# Substitutions in a minibinder against an HxlR-type protein

The target was an HTH hxlR-type domain-containing protein from Cyanobacteriota.

Target sequence: MNINKSCSNHDSNHPKQQFDQNYPIEYTIDLIGSKWSIGILRELLNGNRRTHQLTKALPGISSKILTLRLRTLEKHGIIQRKVYPEIPPHVEYSLTEKGRELQPVIAILKQVGQRLLSQEDAFCPLKMNAKVT

Starting binder: NEEELEEEVKKVVSELKSVKSGAIEKLEKGEISKEEAAKILLPALEKNKEIIKKVEPEESDELFQLLAEMMDIIEKGLGYNEDVEAYLESILN

Co-folded model of the target and the binder:
Amino acid sequence: MNINKSCSNHDSNHPKQQFDQNYPIEYTIDLIGSKWSIGILRELLNGNRRTHQLTKALPGISSKILTLRLRTLEKHGIIQRKVYPEIPPHVEYSLTEKGRELQPVIAILKQVGQRLLSQEDAFCPLKMNAKVT
Amino acid sequence: NEEELEEEVKKVVSELKSVKSGAIEKLEKGEISKEEAAKILLPALEKNKEIIKKVEPEESDELFQLLAEMMDIIEKGLGYNEDVEAYLESILN
Repeated sequence: MNINKSCSNHDSNHPKQQFDQNYPIEYTIDLIGSKWSIGILRELLNGNRRTHQLTKALPGISSKILTLRLRTLEKHGIIQRKVYPEIPPHVEYSLTEKGRELQPVIAILKQVGQRLLSQEDAFCPLKMNAKVT
Repeated sequence: NEEELEEEVKKVVSELKSVKSGAIEKLEKGEISKEEAAKILLPALEKNKEIIKKVEPEESDELFQLLAEMMDIIEKGLGYNEDVEAYLESILN
């Protein structure tokens, strides 16, 4: 099985690149994987971001992990990086057209999470004091 | 000393590229699973972690591109979970 599933079109002349059409959920998970990547996507749905804005929005992330997650998302075609030629130059990240296809996934994760968190508060007030994450 | 670190980084990049390419080739031929590919890559990261820890992303774009690709393969093989993420963090920091 080919671990690199970036090719989107069926092509009978390239037998080494095959997408398993029976596993669409796993394909999507492989595009976004980690909770840090989900957090990055959530931020970019609200607009373009510089690296430091992403760090501030994701408490606890190291700069090295953030860099690696951004590069993985870029390699998957989910985000794009733009260098602005000012002095000093700065970098912005934005969602690609492919990346915006993930918006419904982020939206439903938020919706379900809000409902489940509401149920935790309703059953045990003391759990509001716990940072059980 | 910066010149010595740059040479060590070049050696690390060369070694990691070779290990990654070998694992990918076997994976594409169906000779190993995704889990086996991850287990091939992890020792190479562990061996070189002291040099990797010394490098900031701004100091070597090539190293961090390579690390991102290797981390992607490892997570696809071992899973997206706290244990794997903590281990990868320990390699970097």

All structures and binding effects here were computed, not measured, so read them as predictions.

## 1. M71P and Y80D

The starting binder was the first template, meaning the best design so far. With M71P and Y80D, predicted binding was far weaker, and no reliable complex emerged. In helix 3, M71 had rested against target L68 and R69, while loop residue Y80 had covered target I29, D30 and G33. Proline can break a helix and aspartate could repel target D30, so either may have been responsible.

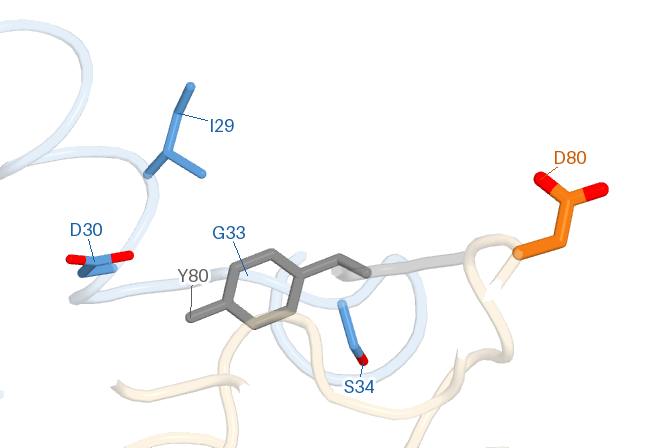
Y80D overlaid on the earlier pose near target I29, D30, G33 and S34, with the old side chain gray, the new one orange and target residues blue. Dashes in these pictures mark polar contacts in a single prediction; the text follows the consensus of the predictions, so the two can differ.

## 2. V55D and Q65K

The V55D/Q65K mutant was much less likely to bind, by the model, and could not be placed with confidence. The loop backbone at V55 had hydrogen-bonded to target K64, and Q65 in helix 3 had grazed target R71. Aspartate may have disturbed the loop, or lysine may have repelled the arginine.

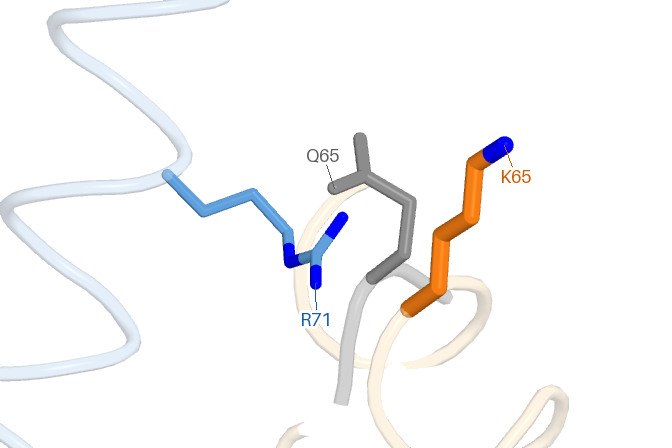
Q65K beside target R71.

## 3. A68I

A68I, in helix 3, was predicted to diminish binding. Isoleucine kept alanine's contacts with target L68 and R71 and added target T72. However, binder E69 lost target K75, and binder D72 lost target T72 and H76. The bulkier side chain probably held its neighbors off the surface.

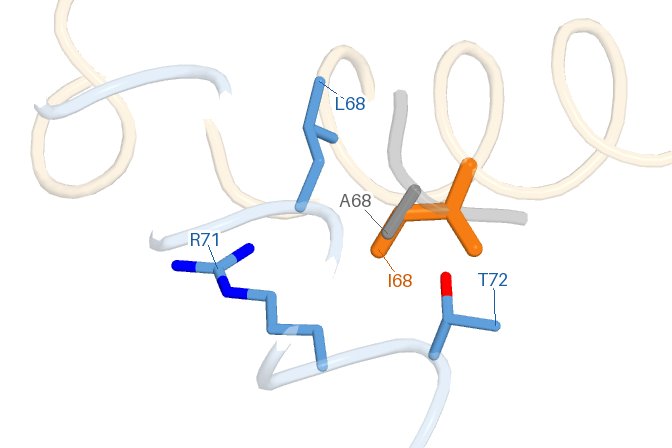
A68I with target L68, R71 and T72.

## 4. K53N

With K53N in helix 2, the binder was predicted to bind more weakly. The backbone hydrogen bond from this position to target K64 survived. Elsewhere, binder L92 lost its own bond to that lysine, and binder E85 gained contact with target K35. The local contacts did not explain the decline.

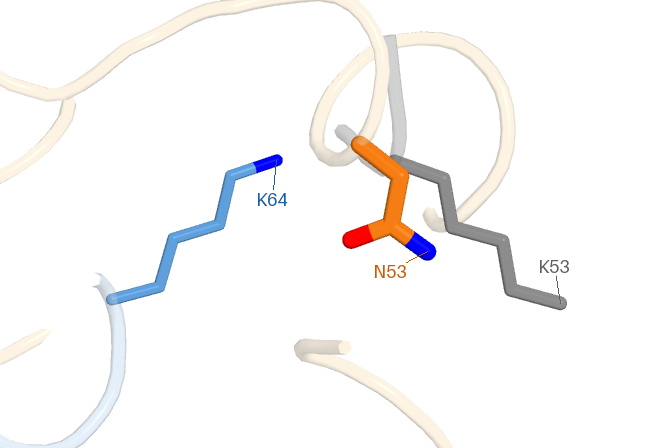
K53N beside target K64.

## 5. E75L and E85A

Combining E75L and E85A made predicted binding much weaker, leaving no dependable binding orientation. E75 in helix 3 and E85 in helix 4 had both formed salt bridges with target R69, and E85 had also hydrogen-bonded to target W36. Removing both carboxylates plausibly left the arginine without a countercharge.

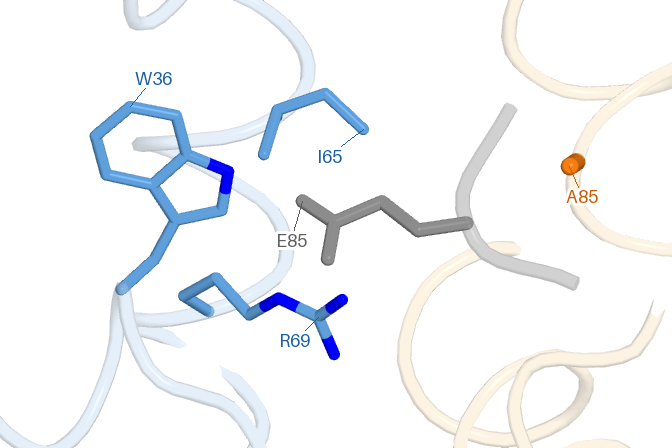
E85A overlaid on the earlier pose near target W36, I65 and R69.

## 6. P57Q

P57Q left predicted binding essentially unchanged and was not kept. This loop proline had touched target K64 and T67, whereas glutamine touched target T67 and R71. Binder I52 also gained a backbone hydrogen bond to target K64, so gains and losses may have balanced.

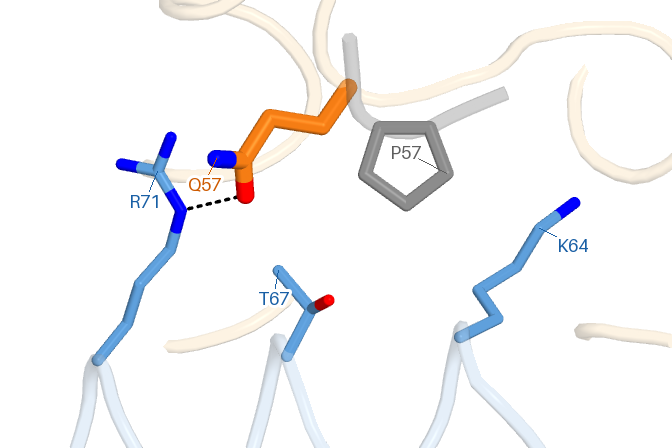
P57Q with target K64, T67 and R71.

## 7. Y80H

Y80H was predicted to boost binding, and this mutant became the template. Histidine covered target I29, D30 and G33 as tyrosine had, though without the hydrogen bond to D30 in this model. Binder E85 gained contact with target S34, and binder N93 with target I65, while binder L92 lost some of its hold. The smaller ring may have let the binder settle differently, but the contacts gave no clear cause.

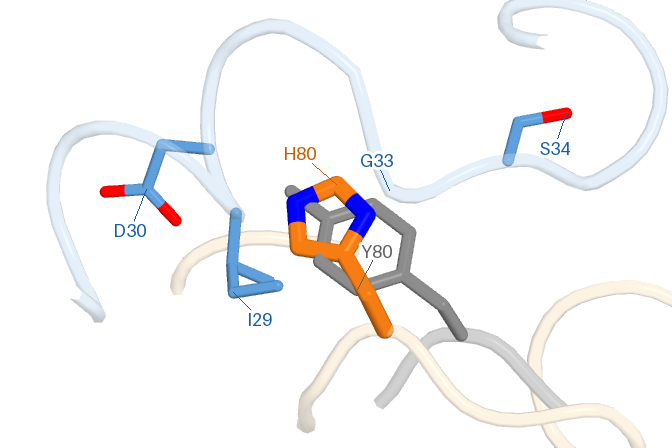
Y80H with target I29, D30, G33 and S34.

## 8. F64M and D72E

Adding F64M and D72E in helix 3 gave a mutant predicted to bind more tightly, and both joined Y80H in the template. Phenylalanine had touched target K64 and L68, and the flexible methionine also reached target T67 and R71. Glutamate, one carbon longer than aspartate, kept target T72 and H76 and added a salt bridge to target K75. Binder L67 also met target L68. Either substitution, or both, could have supplied the gain.

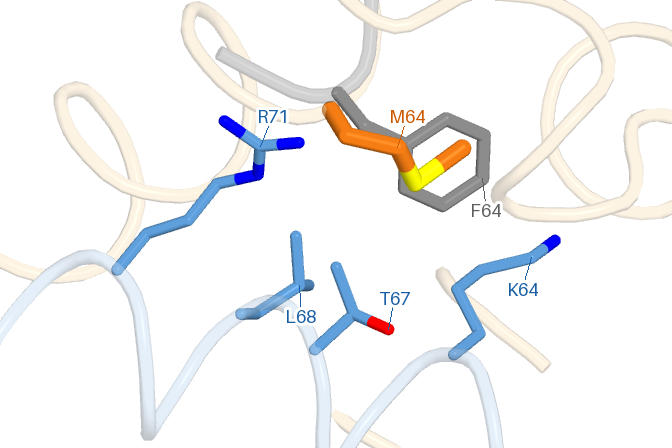
F64M with target K64, T67, L68 and R71.

## 9. L92D

Predicted binding was far weaker after L92D in helix 4. Leucine had lain against target I65, its backbone hydrogen-bonded to target K64. Aspartate bonded to target S62 instead, and binder M71 lost target L68 and R69. A charged group was presumably a poor replacement for hydrophobic packing.

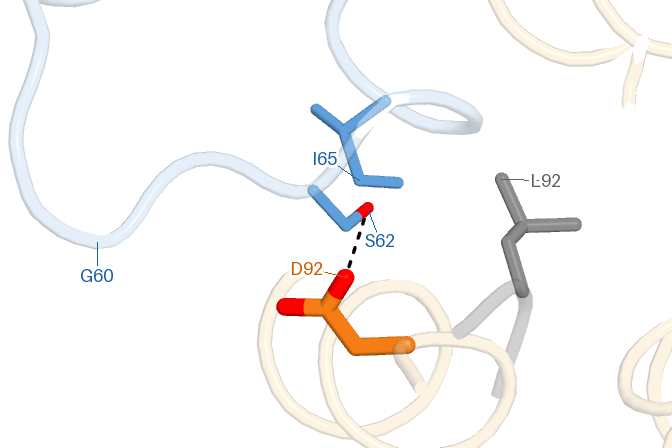
L92D near target G60, S62 and I65, with the old binder overlaid on the new pose.

## 10. E85Q

The E85Q mutant was about as likely to bind as the template, by the model, and was not adopted. Glutamine kept the hydrogen bond to target S34 but gave up the salt bridge to target R69. Binder E75 still paired with that arginine, which may explain the contrast with E75L/E85A.

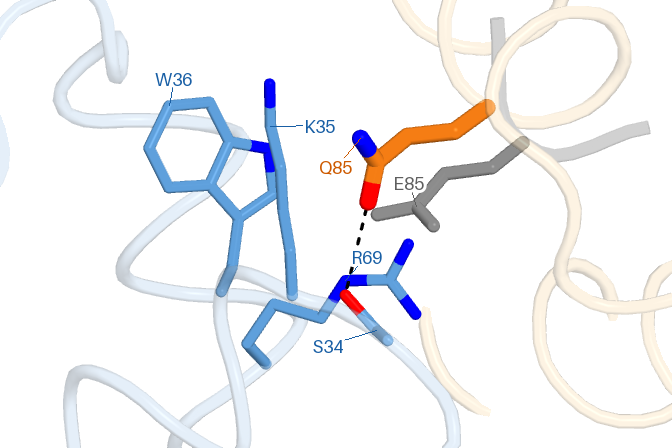
E85Q with target S34, K35, W36 and R69.

## 11. L67A and N93H

Together, L67A and N93H were predicted to diminish binding sharply, and the model found no convincing complex. L67 in helix 3 had contacted target L68, while the terminal N93 had hydrogen-bonded to target S62 and touched target I65. Lost hydrophobic bulk or a disturbed chain end could each account for this.

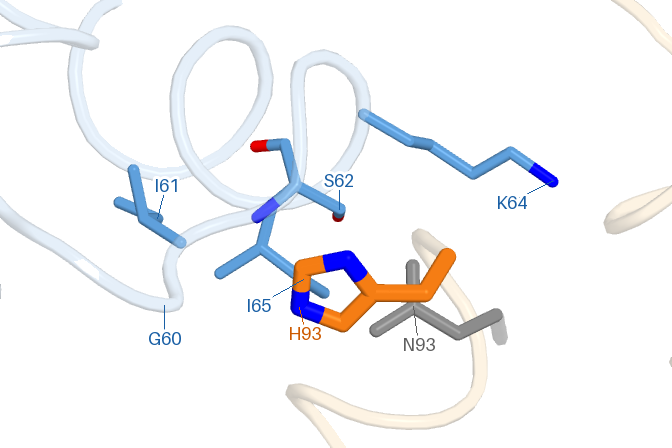
N93H overlaid on the earlier pose near target G60, I61, S62, K64 and I65.

## 12. E59Q

E59Q made no appreciable difference to predicted binding, so the template stayed. Neither side chain made lasting contact with the target from this loop position, which suggested that its charge mattered little.

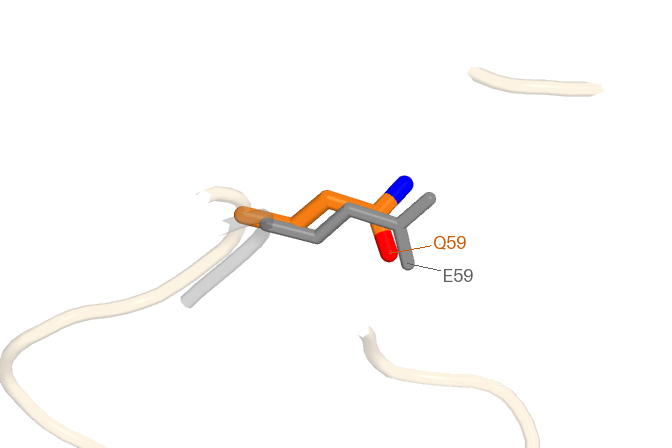
E59Q, with no target residue near enough to draw.

## 13. H80S and L92A

The H80S/L92A mutant was predicted to bind far more weakly. Serine lost histidine's hold on target I29, D30 and G33, including a hydrogen bond to D30 present in this template. Alanine only brushed target S62 and I65, and the binder shifted. Shrinking both side chains probably removed two anchors, though their shares could not be separated.

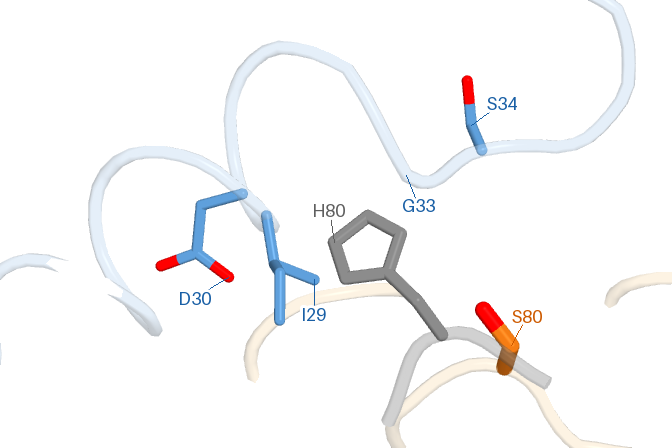
H80S with target I29, D30, G33 and S34.

## 14. P57W

P57W made the design much less likely to bind, by the model. Tryptophan retained target K64 but lost target T67. In helix 3, binder M64 lost target K64, and binder L67 and A68 lost target L68. Since glutamine had been tolerated here on an earlier template, bulk seemed a likelier cause than the loss of proline.

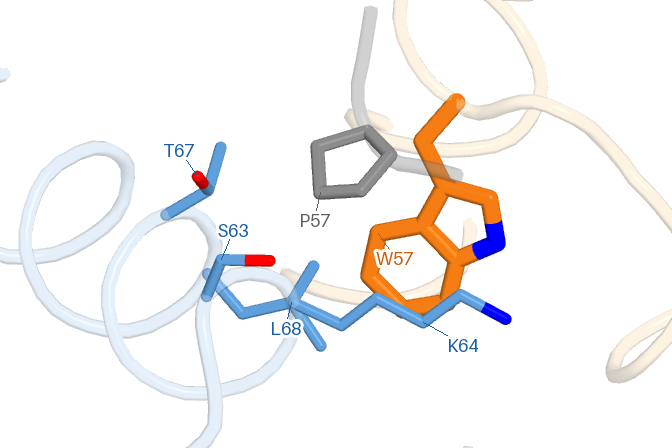
P57W with target S63, K64, T67 and L68.

## 15. M64F and H80S

Pairing the reversion M64F with H80S left predicted binding much weaker. Phenylalanine kept most of methionine's contacts but missed target T67. Serine merely skimmed target G33 and S34, while binder L67 lost target L68 and binder E85 lost target S34. Both mutants containing H80S fared badly, hinting that a ring mattered there, but H80S was never tested alone.

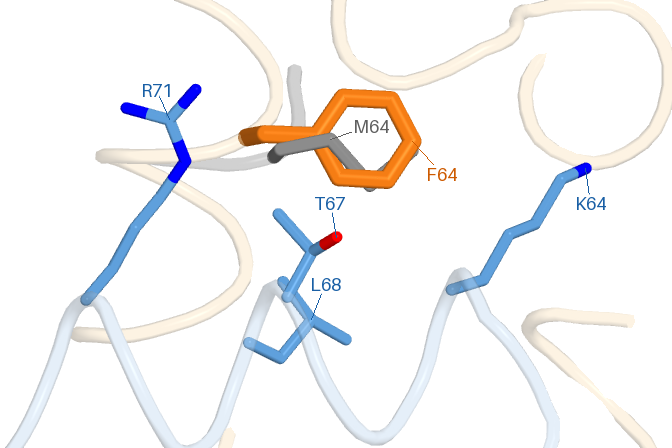
M64F with target K64, T67, L68 and R71.

## 16. M64D and L92D

M64D with L92D was predicted to diminish binding greatly. D64 formed a salt bridge with target R71 but lost target K64 and L68, and D92 again bonded to target S62. The binder moved, pairing its E58 and D61 with target R81. These new salt bridges apparently could not replace the lost packing. L92D alone had already been very costly, so the effect of M64D remained uncertain.

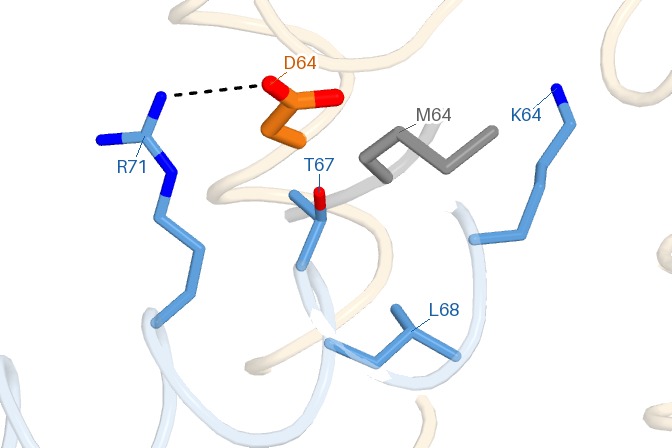
M64D with target K64, T67, L68 and R71.

## 17. D61R

By the model, D61R left the binder far less likely to bind, with no trustworthy placement on the target. D61 in helix 3 had formed a salt bridge with target R71. Reversing the charge most likely turned that attraction into repulsion.

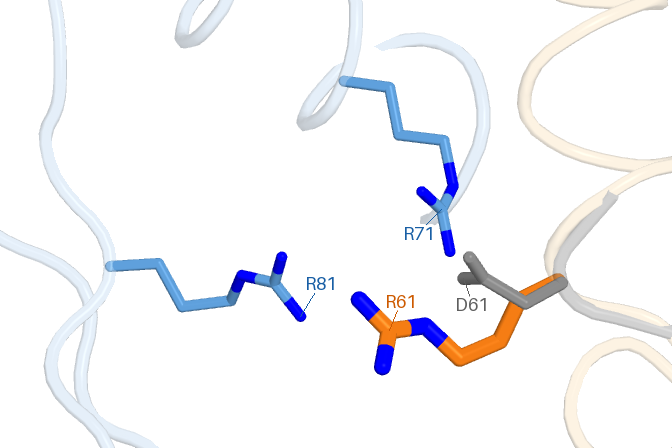
D61R overlaid on the earlier pose near target R71 and R81.

## 18. A68Y and E72W

With A68Y and E72W, predicted binding was weaker. Tyrosine kept target L68 and R71 and reached target K75, while tryptophan spread over target D30, L31, T72 and H76. Binder K76 gained a salt bridge to target D30, but glutamate's salt bridge to target K75 and hydrogen bond to target H76 disappeared. Those losses, or crowding at binder position 68, may have outweighed the added contact.

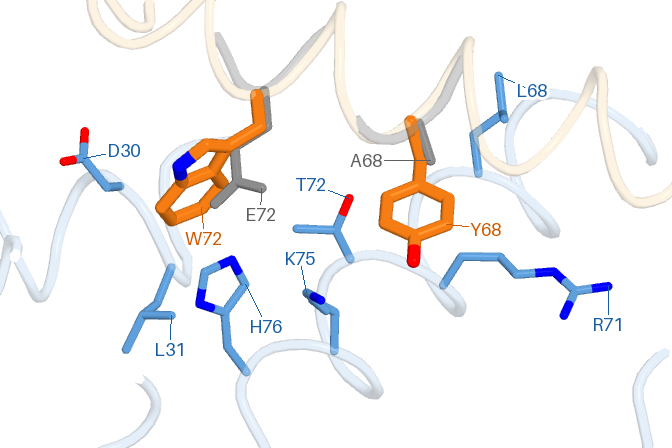
E72W and A68Y with target D30, L31, L68, R71, T72, K75 and H76.

## What the target wants from a binder

The best design carried F64M, D72E and Y80H. Its interface was modeled with confidence, and it was predicted to bind more tightly than the starting binder.

Final binder: NEEELEEEVKKVVSELKSVKSGAIEKLEKGEISKEEAAKILLPALEKNKEIIKKVEPEESDELMQLLAEMMEIIEKGLGHNEDVEAYLESILN

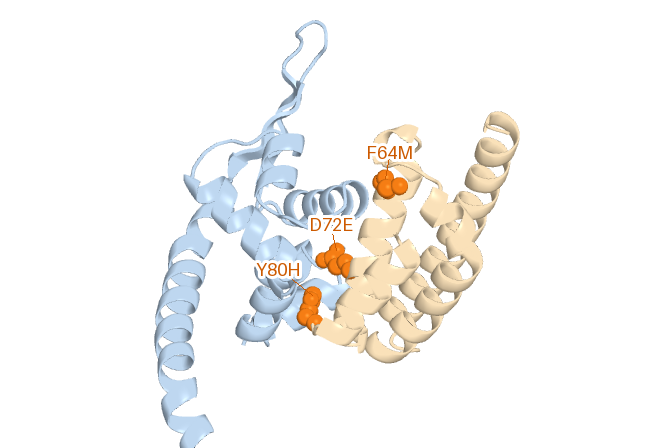
The final complex, with the target pale blue, the binder pale orange and the side chains changed by F64M, D72E and Y80H as orange spheres.

The predictions favored hydrophobic packing around target I65 and L68, supplied by binder M64, L67, M71 and L92, with a small alanine at binder position 68. Around that patch they favored acidic partners for the target's basic residues: binder D61 for target R71, binder E72 for target K75, and binder E75 for target R69, with the charge on binder E85 dispensable. Target K64 was held by backbone hydrogen bonds from binder I52, K53, V55 and L92. Against target I29, D30 and G33, histidine was the preferred ring at binder position 80.

On the binder, the predictions argued against very bulky residues at 57, larger side chains at 68, asparagine at 53, a positive charge at 61 and aspartate at 92. Proline in helix 3, serine or aspartate at 80, and removal of both acids facing target R69 also looked unfavorable, though only as paired substitutions.